A helical surface that mixes acidic side chains with exposed hydrophobic ones poses a double problem: a binder must cover the nonpolar patches without stranding the neighboring charges away from water or a partner. Such a surface, on a transposase from Actinomycetaceae, was the target of the nanobody described here. None of the binders was made or tested, so all structures and binding effects are predictions.

Target sequence: MSEKKPRKSYTPEFRRDAASIVIDQGVRIVSVAHELGVGEALLGRWVKHERERRQAEETGTPTTAFTC

Starting nanobody: QVQLQESGGGLVMTGGSLRLSCAVSGRTIFVTIIAWFRQAPGKEREFVSGMRLSTDTTYSADSVKDRFTISRDKTKNTVYLQMNSLKPEDTAVYYCAARDIRRQSSSLGESEFDYWGQGTQVTVSS

The predicted pose of the binder on its target:
């Protein structure tokens, strides 16, 4: 059953920041969603997208740490 | 419920360097940006440099971006401002500020920051 929340536009920065709290600080999706007033399913999708983006960076291209 | 404590201010000669520290404590998991502002006597508080913690993206005012570097130590929950090639016009009280994730603004103006430290004085003499 869909959450019945007011429609809200979230910036790309907000989505990435929220996902990063879950990933980097180990806070559960349900807790972050509750604190921010964001649907759990929606936050779960942001977390999944961010994990996939990070994985693609690790496996697709060498780091640029040695630029000259 | 975020506490910010600045340190590292002081007196320095023109051309010298200082490193300011901002220790961040309290309920920090929702802090998204840490930034430095400064206020010289008789002037408005102005943005100096900031960092978005999720990406380590940095922002700097044009007047300082070639001389000041913002960085952090994740293990100490501390943000630094390395100030090089200091000039008398850099003399000001420097404040650390933090933004909560709930504030969804593209602006880095002082009104877009939720928590503030007490400030540390930096004085650059000739």
């Amino acid at each position: 059953m869909s959450e019945k929340k007011p429609r809200k536009s979230y910036t790309p920065e907000f989505r990435r920041d929220a996902a990063s709290i879950v990933i980097d600080q180990g806070v559960r999706i349900v807790s972050v969603a509750h604190e921010l007033g964001v649907g759990e399913a929606l936050l779960g999708r942001w977390v999944k997208h961010e994990r996939e983006r990070r994985q693609a960076e690790e496996t697709g291209t060498p780091t640029t740490a040695f630029t000259c | 419920q975020v506490q910010l404590q600045e340190s590292g201010g002081g007196l320095v000669m023109t051309g010298g360097s200082l490193r300011l520290s901002c220790a961040v404590s309290g309920r920090t998991i929702f802090v998204t940006i840490i930034a430095w502002f400064r206020q010289a006597p008789g002037k408005e508080r102005e943005f100096v440099s900031g960092m978005r913690l999720s990406t380590d993206t940095t922002y700097s005012a044009d007047s300082v971006k070639d001389r000041f570097t913002i960085s952090r130590d994740k293990t100490k929950n501390t943000v630094y401002l390395q100030m090089n090639s200091l000039k008398p016009e850099d003399t000001a009280v420097y404040y650390c500020a933090a933004r909560d994730i709930r504030r969804q603004s593209s602006s880095l103006g002082e009104s877009e920051f939720d928590y503030w430290g007490q400030g540390t004085q930096v004085t650059v003499s000739s």

Residues are numbered sequentially along each chain, not by an antibody scheme. In the starting model, the binder's CDR1 loop lay against the target's Ile21, Glu35 and Leu36, CDR2 met Glu13, Arg16 and Asp17, and CDR3 reached Phe14 and Glu35. Below, replaced residues always belong to the binder and their contact partners to the target. Each variant was built from and compared with the reference, the best design so far.

The first variant put tyrosine in place of Phe30, which rested on Ile21, Glu35 and Leu36, and valine in place of Thr55, which touched Arg16. Carrying both, the binder was predicted to bind about as well as before, and the starting design remained the reference. The new side chains kept the same partners, consistent with their similar shapes.

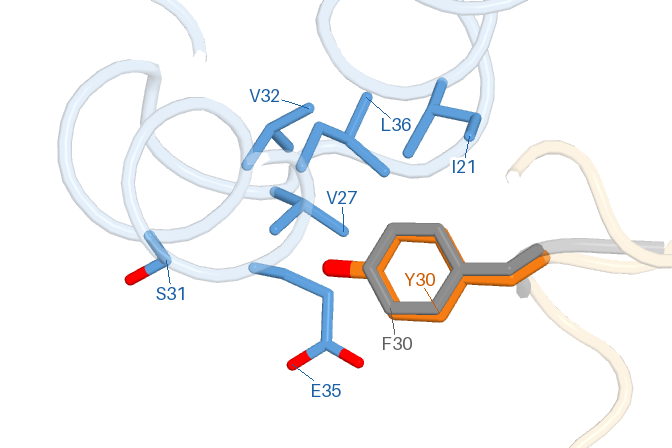
Tyrosine (orange) in place of Phe30 (gray), with target residues in blue, including Ile21, Glu35 and Leu36. Each close-up shows one of several predicted models, with close polar atoms joined by dashes; the text counts only contacts that most of the models share.

Next came tyrosine in place of Arg52, valine in place of Thr55 and leucine in place of Gln104. Arg52 had touched Glu13 and formed a salt bridge with Asp17, while Thr55 met Arg16 and Gln104 met Phe14. Swapping these in was expected to leave a far weaker binder. No reliable bound structure emerged; losing the salt bridge was a plausible cause, though not isolated here.

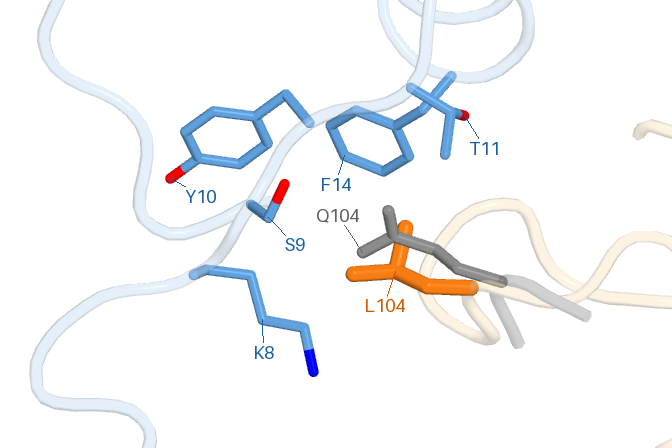
Leucine in place of Gln104, near the target's Tyr10, Thr11 and Phe14.

Another variant had tyrosine in place of both Phe30 and Ser54, and valine in place of Ile101. Phe30 had covered Ile21, Glu35 and Leu36, Ser54 had hydrogen-bonded to Asp17, and Ile101 had contacted Phe14, Asp17, Ala18 and Leu36. The modelled interaction benefited, and this became the reference. Tyr54 lay across Ser20, Ile21, Asp24 and Gln25, hydrogen-bonding to the last. Tyr30 retained Ile21 and Glu35, and Val101 met Phe14, Ile21 and Leu36. The wider reach of Tyr54 may have helped, but this variant alone could not assign credit.

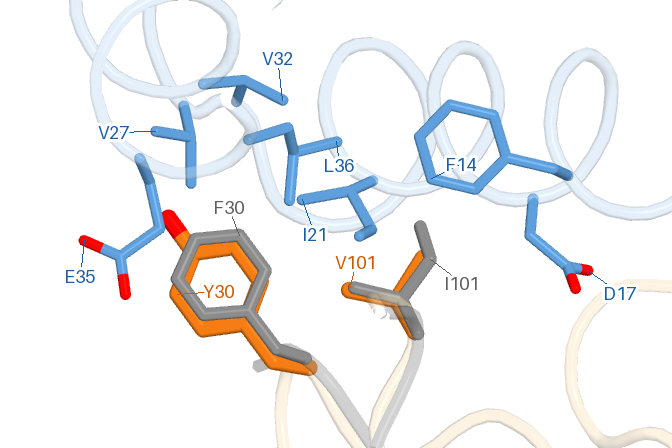
Valine in place of Ile101 and tyrosine in place of Phe30, with the target's Phe14, Ile21, Glu35 and Leu36.

Asparagine was then tried in place of Arg52, the partner of Glu13 and Asp17. Modelled against the target, this variant showed a large loss in affinity. It could not be placed with confidence, which suggested that a short, neutral amide was no substitute for a long, positive side chain beside these carboxylates.

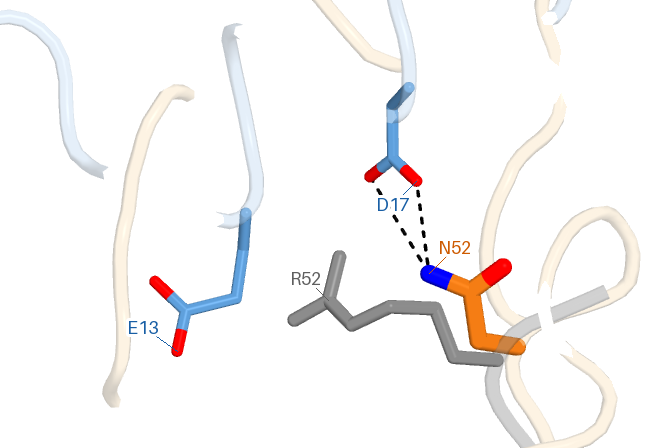
Asparagine in place of Arg52, with the target's Glu13 and Asp17.

Proline went in place of Tyr30, which touched Ile21 and Glu35, and aspartate in place of Thr55, beside Arg16. Carrying this pair, the nanobody was predicted to bind far more weakly. Its position on the target became uncertain. Proline removes the aromatic ring and constrains the backbone, while aspartate adds negative charge near an acidic surface; either could have been responsible.

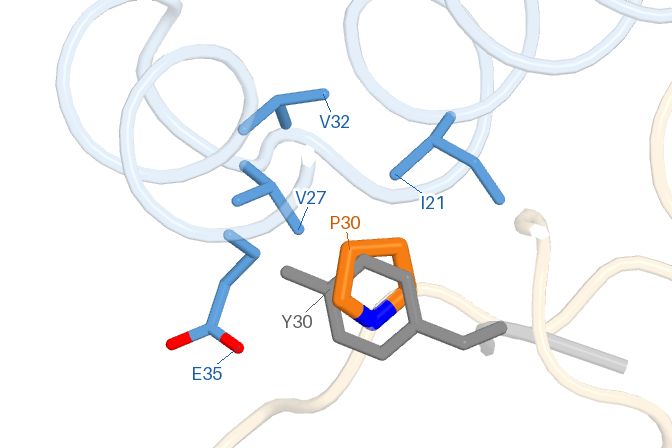
Proline in place of Tyr30, with the target's Ile21, Val27, Val32 and Glu35.

Serine returned in place of Tyr54, whose ring spanned Ser20, Ile21, Asp24 and Gln25. Swapping it in was expected to weaken binding greatly. Serine regained its hydrogen bond to Asp17 but gave up the ring's contacts. This single replacement showed that Tyr54 mattered in the reference, probably because it reached surface that serine could not.

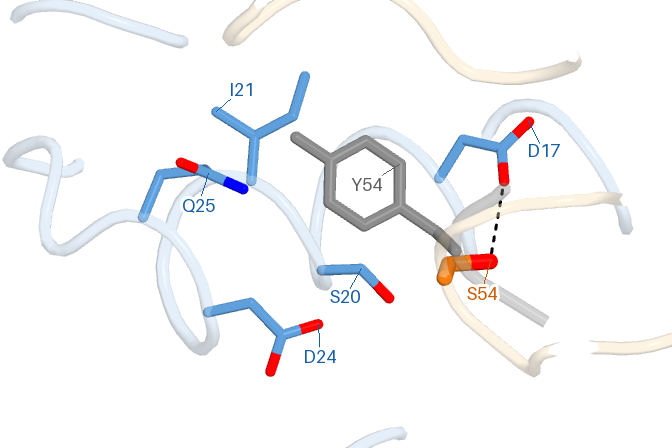
Serine in place of Tyr54, with the target's Asp17, Ser20, Ile21, Asp24 and Gln25.

The next replacement was lysine in place of Thr57, a CDR2 residue with no lasting target contact. The computed interaction was essentially unaffected, and threonine stayed. Lysine found no partner either, so its charge was presumably too remote to matter.

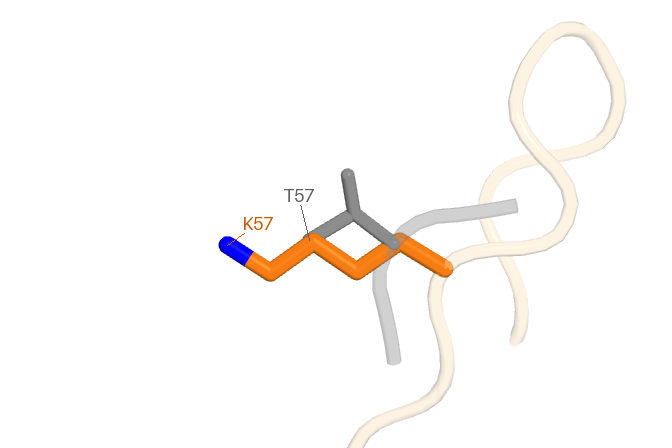
Lysine in place of Thr57, with no target residue near enough to draw.

Valine in place of Thr55, which leaned on Arg16, was now tried alone. This variant showed no appreciable change in predicted affinity and was not kept. Valine leaned on Arg16 too, implying that threonine's hydroxyl contributed little.

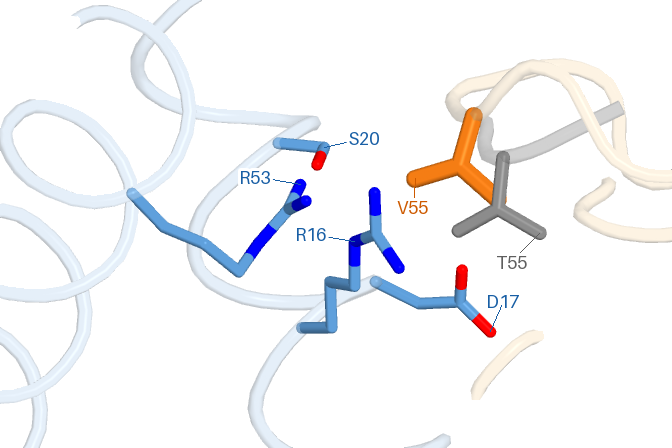
Valine in place of Thr55, near the target's Arg16, Asp17 and Ser20.

Arginine then went in place of Tyr54, the contact for Ser20, Ile21, Asp24 and Gln25. Carrying it, the binder was predicted to be about equal to the reference, which kept tyrosine. Arg54 formed a salt bridge with Asp17 but approached the like charge of the target's Arg16. Elsewhere, the binder's Gln104 gained a hydrogen bond to Thr11, while Thr55 and Val101 lost contacts. The gains and costs may have cancelled.

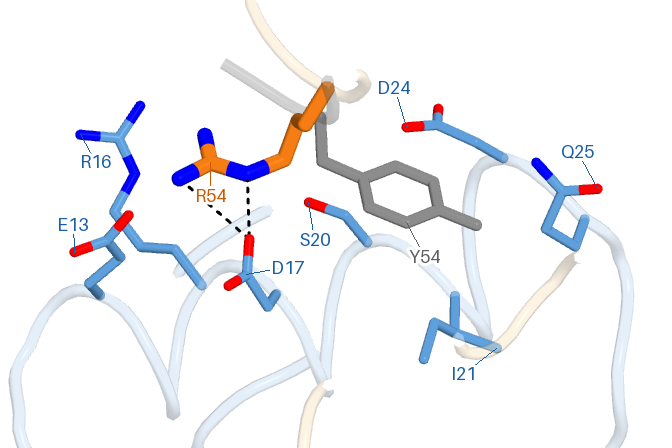
Arginine in place of Tyr54, with target residues including Arg16, Asp17 and Gln25.

A further variant combined arginine in place of Tyr30, methionine in place of Tyr54 and glycine in place of Arg102. Both tyrosines had touched Ile21, among other residues, and Arg102 had held Glu35 through a salt bridge and a hydrogen bond to its backbone. Swapping in all three was expected to leave a much weaker binder. No dependable complex was obtained, and the loss could not be traced to any one replacement.

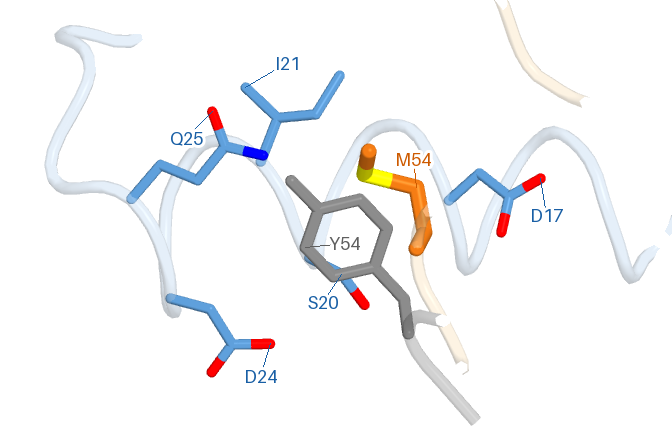
Methionine in place of Tyr54, near the target's Ser20, Ile21, Asp24 and Gln25.

In CDR3, proline went in place of Ser106 and glutamine in place of Glu112, neither of which consistently touched the target. The predicted interaction improved, and both were carried into the new reference. The new residues also stayed off the target, so contacts did not explain the gain. A stiffer loop or less negative charge near an acidic site were possibilities.

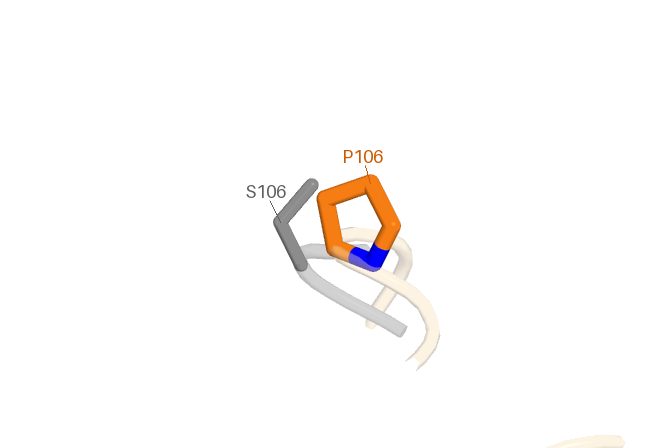
Proline in place of Ser106, with no target residue within drawing range.

Leucine in place of Tyr30 was paired with serine in place of Tyr54. In this reference Tyr30 covered Ile21, Glu35 and Leu36, and Tyr54 still stretched from Ser20 to Gln25. Modelled against the target, the variant lost much affinity. It had no trustworthy binding arrangement. Since serine at 54 had already been costly alone, leucine's own effect remained unknown.

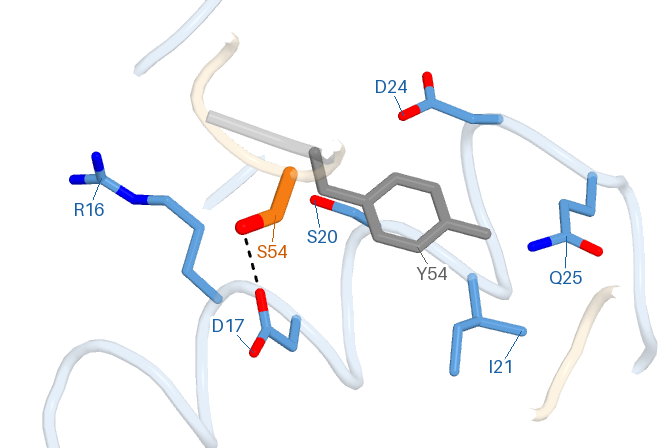
Serine in place of Tyr54, with target residues including Arg16, Asp17, Ile21 and Gln25.

Valine was placed at Tyr30, over Ile21, Glu35 and Leu36, together with glycine in place of Thr32, which rested on Asp17. Carrying these, the binder was computed to be far weaker. Val30 only grazed Glu35, Gly32 had no stable partner, and Tyr54 lost its hydrogen bond to Gln25 as nearby contacts shifted. Valine was probably too small to stand in for the ring, and glycine may have loosened CDR1.

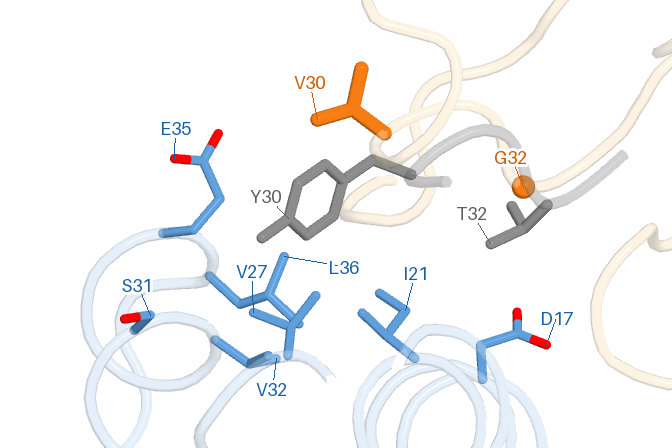
Valine in place of Tyr30 and glycine in place of Thr32, with the target's Asp17, Ile21, Glu35 and Leu36.

Glycine was next put in place of Asp56, which had no persistent contact. Swapping it in was expected to leave an equally good binder, and the reference stood. Glycine also stayed clear of the target; simply removing a negative charge apparently did not help here.

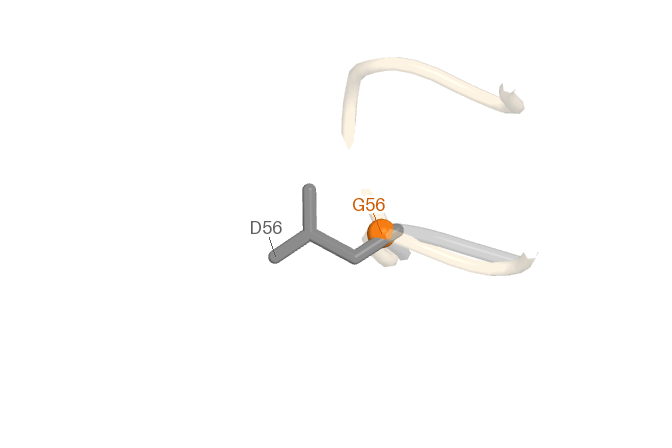
Glycine in place of Asp56, with no target residue close enough to show.

Serine in place of Thr32 removed a methyl group from a residue lying against Asp17. The modelled interaction benefited, making this the reference. Ser32 only brushed Asp17, while the binder's Tyr54 and Val101 now met that aspartate, and Val101 left Phe14 and Leu36. The smaller side chain may have let its neighbors settle around Asp17.

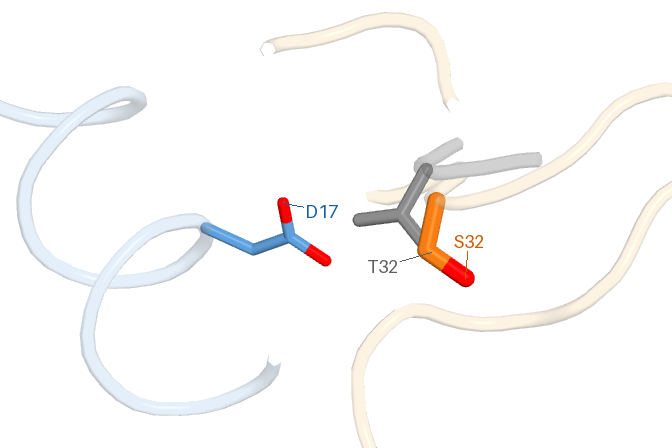
Serine in place of Thr32, beside the target's Asp17.

Valine followed in place of Ile29, which touched Gln25. Against the target, this variant showed no real change in computed affinity and was not adopted. Val29 kept Gln25 and added Ile21, a reminder that an extra contact need not improve a design.

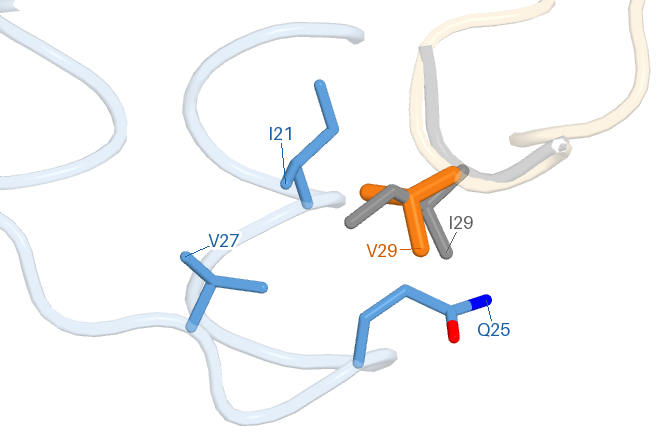
Valine in place of Ile29, with the target's Ile21, Gln25 and Val27.

Leucine in place of Ile29, beside Gln25, came with proline in place of Ser32, at the edge of Asp17. Carrying both, the binder was predicted to be much weaker. The model gave no convincing complex. Proline may have distorted CDR1, although leucine could not be cleared of blame.

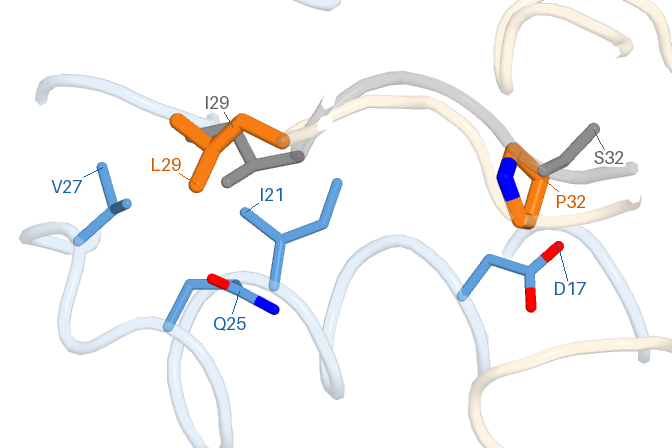
Leucine in place of Ile29 and proline in place of Ser32, with the target's Asp17, Ile21, Gln25 and Val27.

Arginine went in place of Tyr30, which covered Ile21, Glu35 and Leu36, and leucine in place of Val101, which touched Asp17. Swapping them in was expected to leave a far weaker binder. The new contacts could not be established. A charge may have suited the nonpolar patch poorly, or leucine may have crowded the interface.

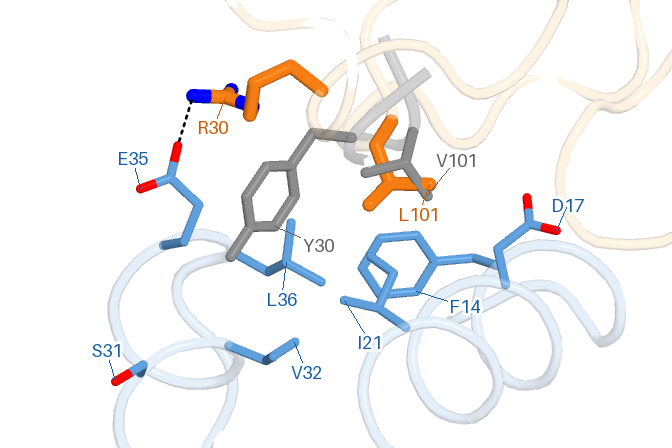
Leucine in place of Val101 and arginine in place of Tyr30, with the target's Phe14, Asp17, Ile21, Glu35 and Leu36.

The best design overall was the reference that acquired Ser32, having already gained Tyr30, Tyr54, Val101, Pro106 and Gln112. It was predicted to bind far better than the starting nanobody.

Final sequence: QVQLQESGGGLVMTGGSLRLSCAVSGRTIYVSIIAWFRQAPGKEREFVSGMRLYTDTTYSADSVKDRFTISRDKTKNTVYLQMNSLKPEDTAVYYCAARDVRRQSPSLGESQFDYWGQGTQVTVSS

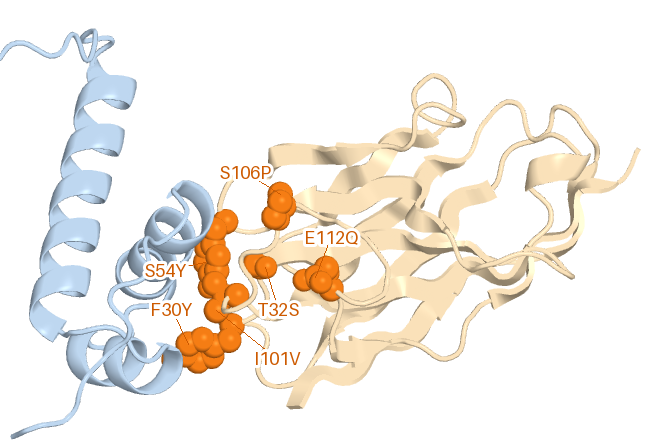
The whole final complex, with the target pale blue, the binder pale orange and side chains that differ from the start as orange spheres.

For this target, the predictions favored arginine at binder position 52, facing Glu13 and Asp17, and a large side chain with a polar tip at 54: tyrosine lying along the helix or, about equally, arginine paired with Asp17. They appeared to favor an aromatic ring at 30, over Ile21, Glu35 and Leu36, although that position was never varied alone. Serine was preferred to threonine at 32, and Pro106 with Gln112 helped as a pair without steady contact. Around this core, the binder's Arg27 paired with Glu35, Val101 met Asp17, Arg102 rested on Leu36, and Gln104 engaged Tyr10, Thr11 and Phe14, while positions 29 and 55 tolerated valine. The predictions argued most clearly against asparagine at 52 and serine at 54 and, from combined replacements only, against nonaromatic residues at 30 and proline at 30 or 32.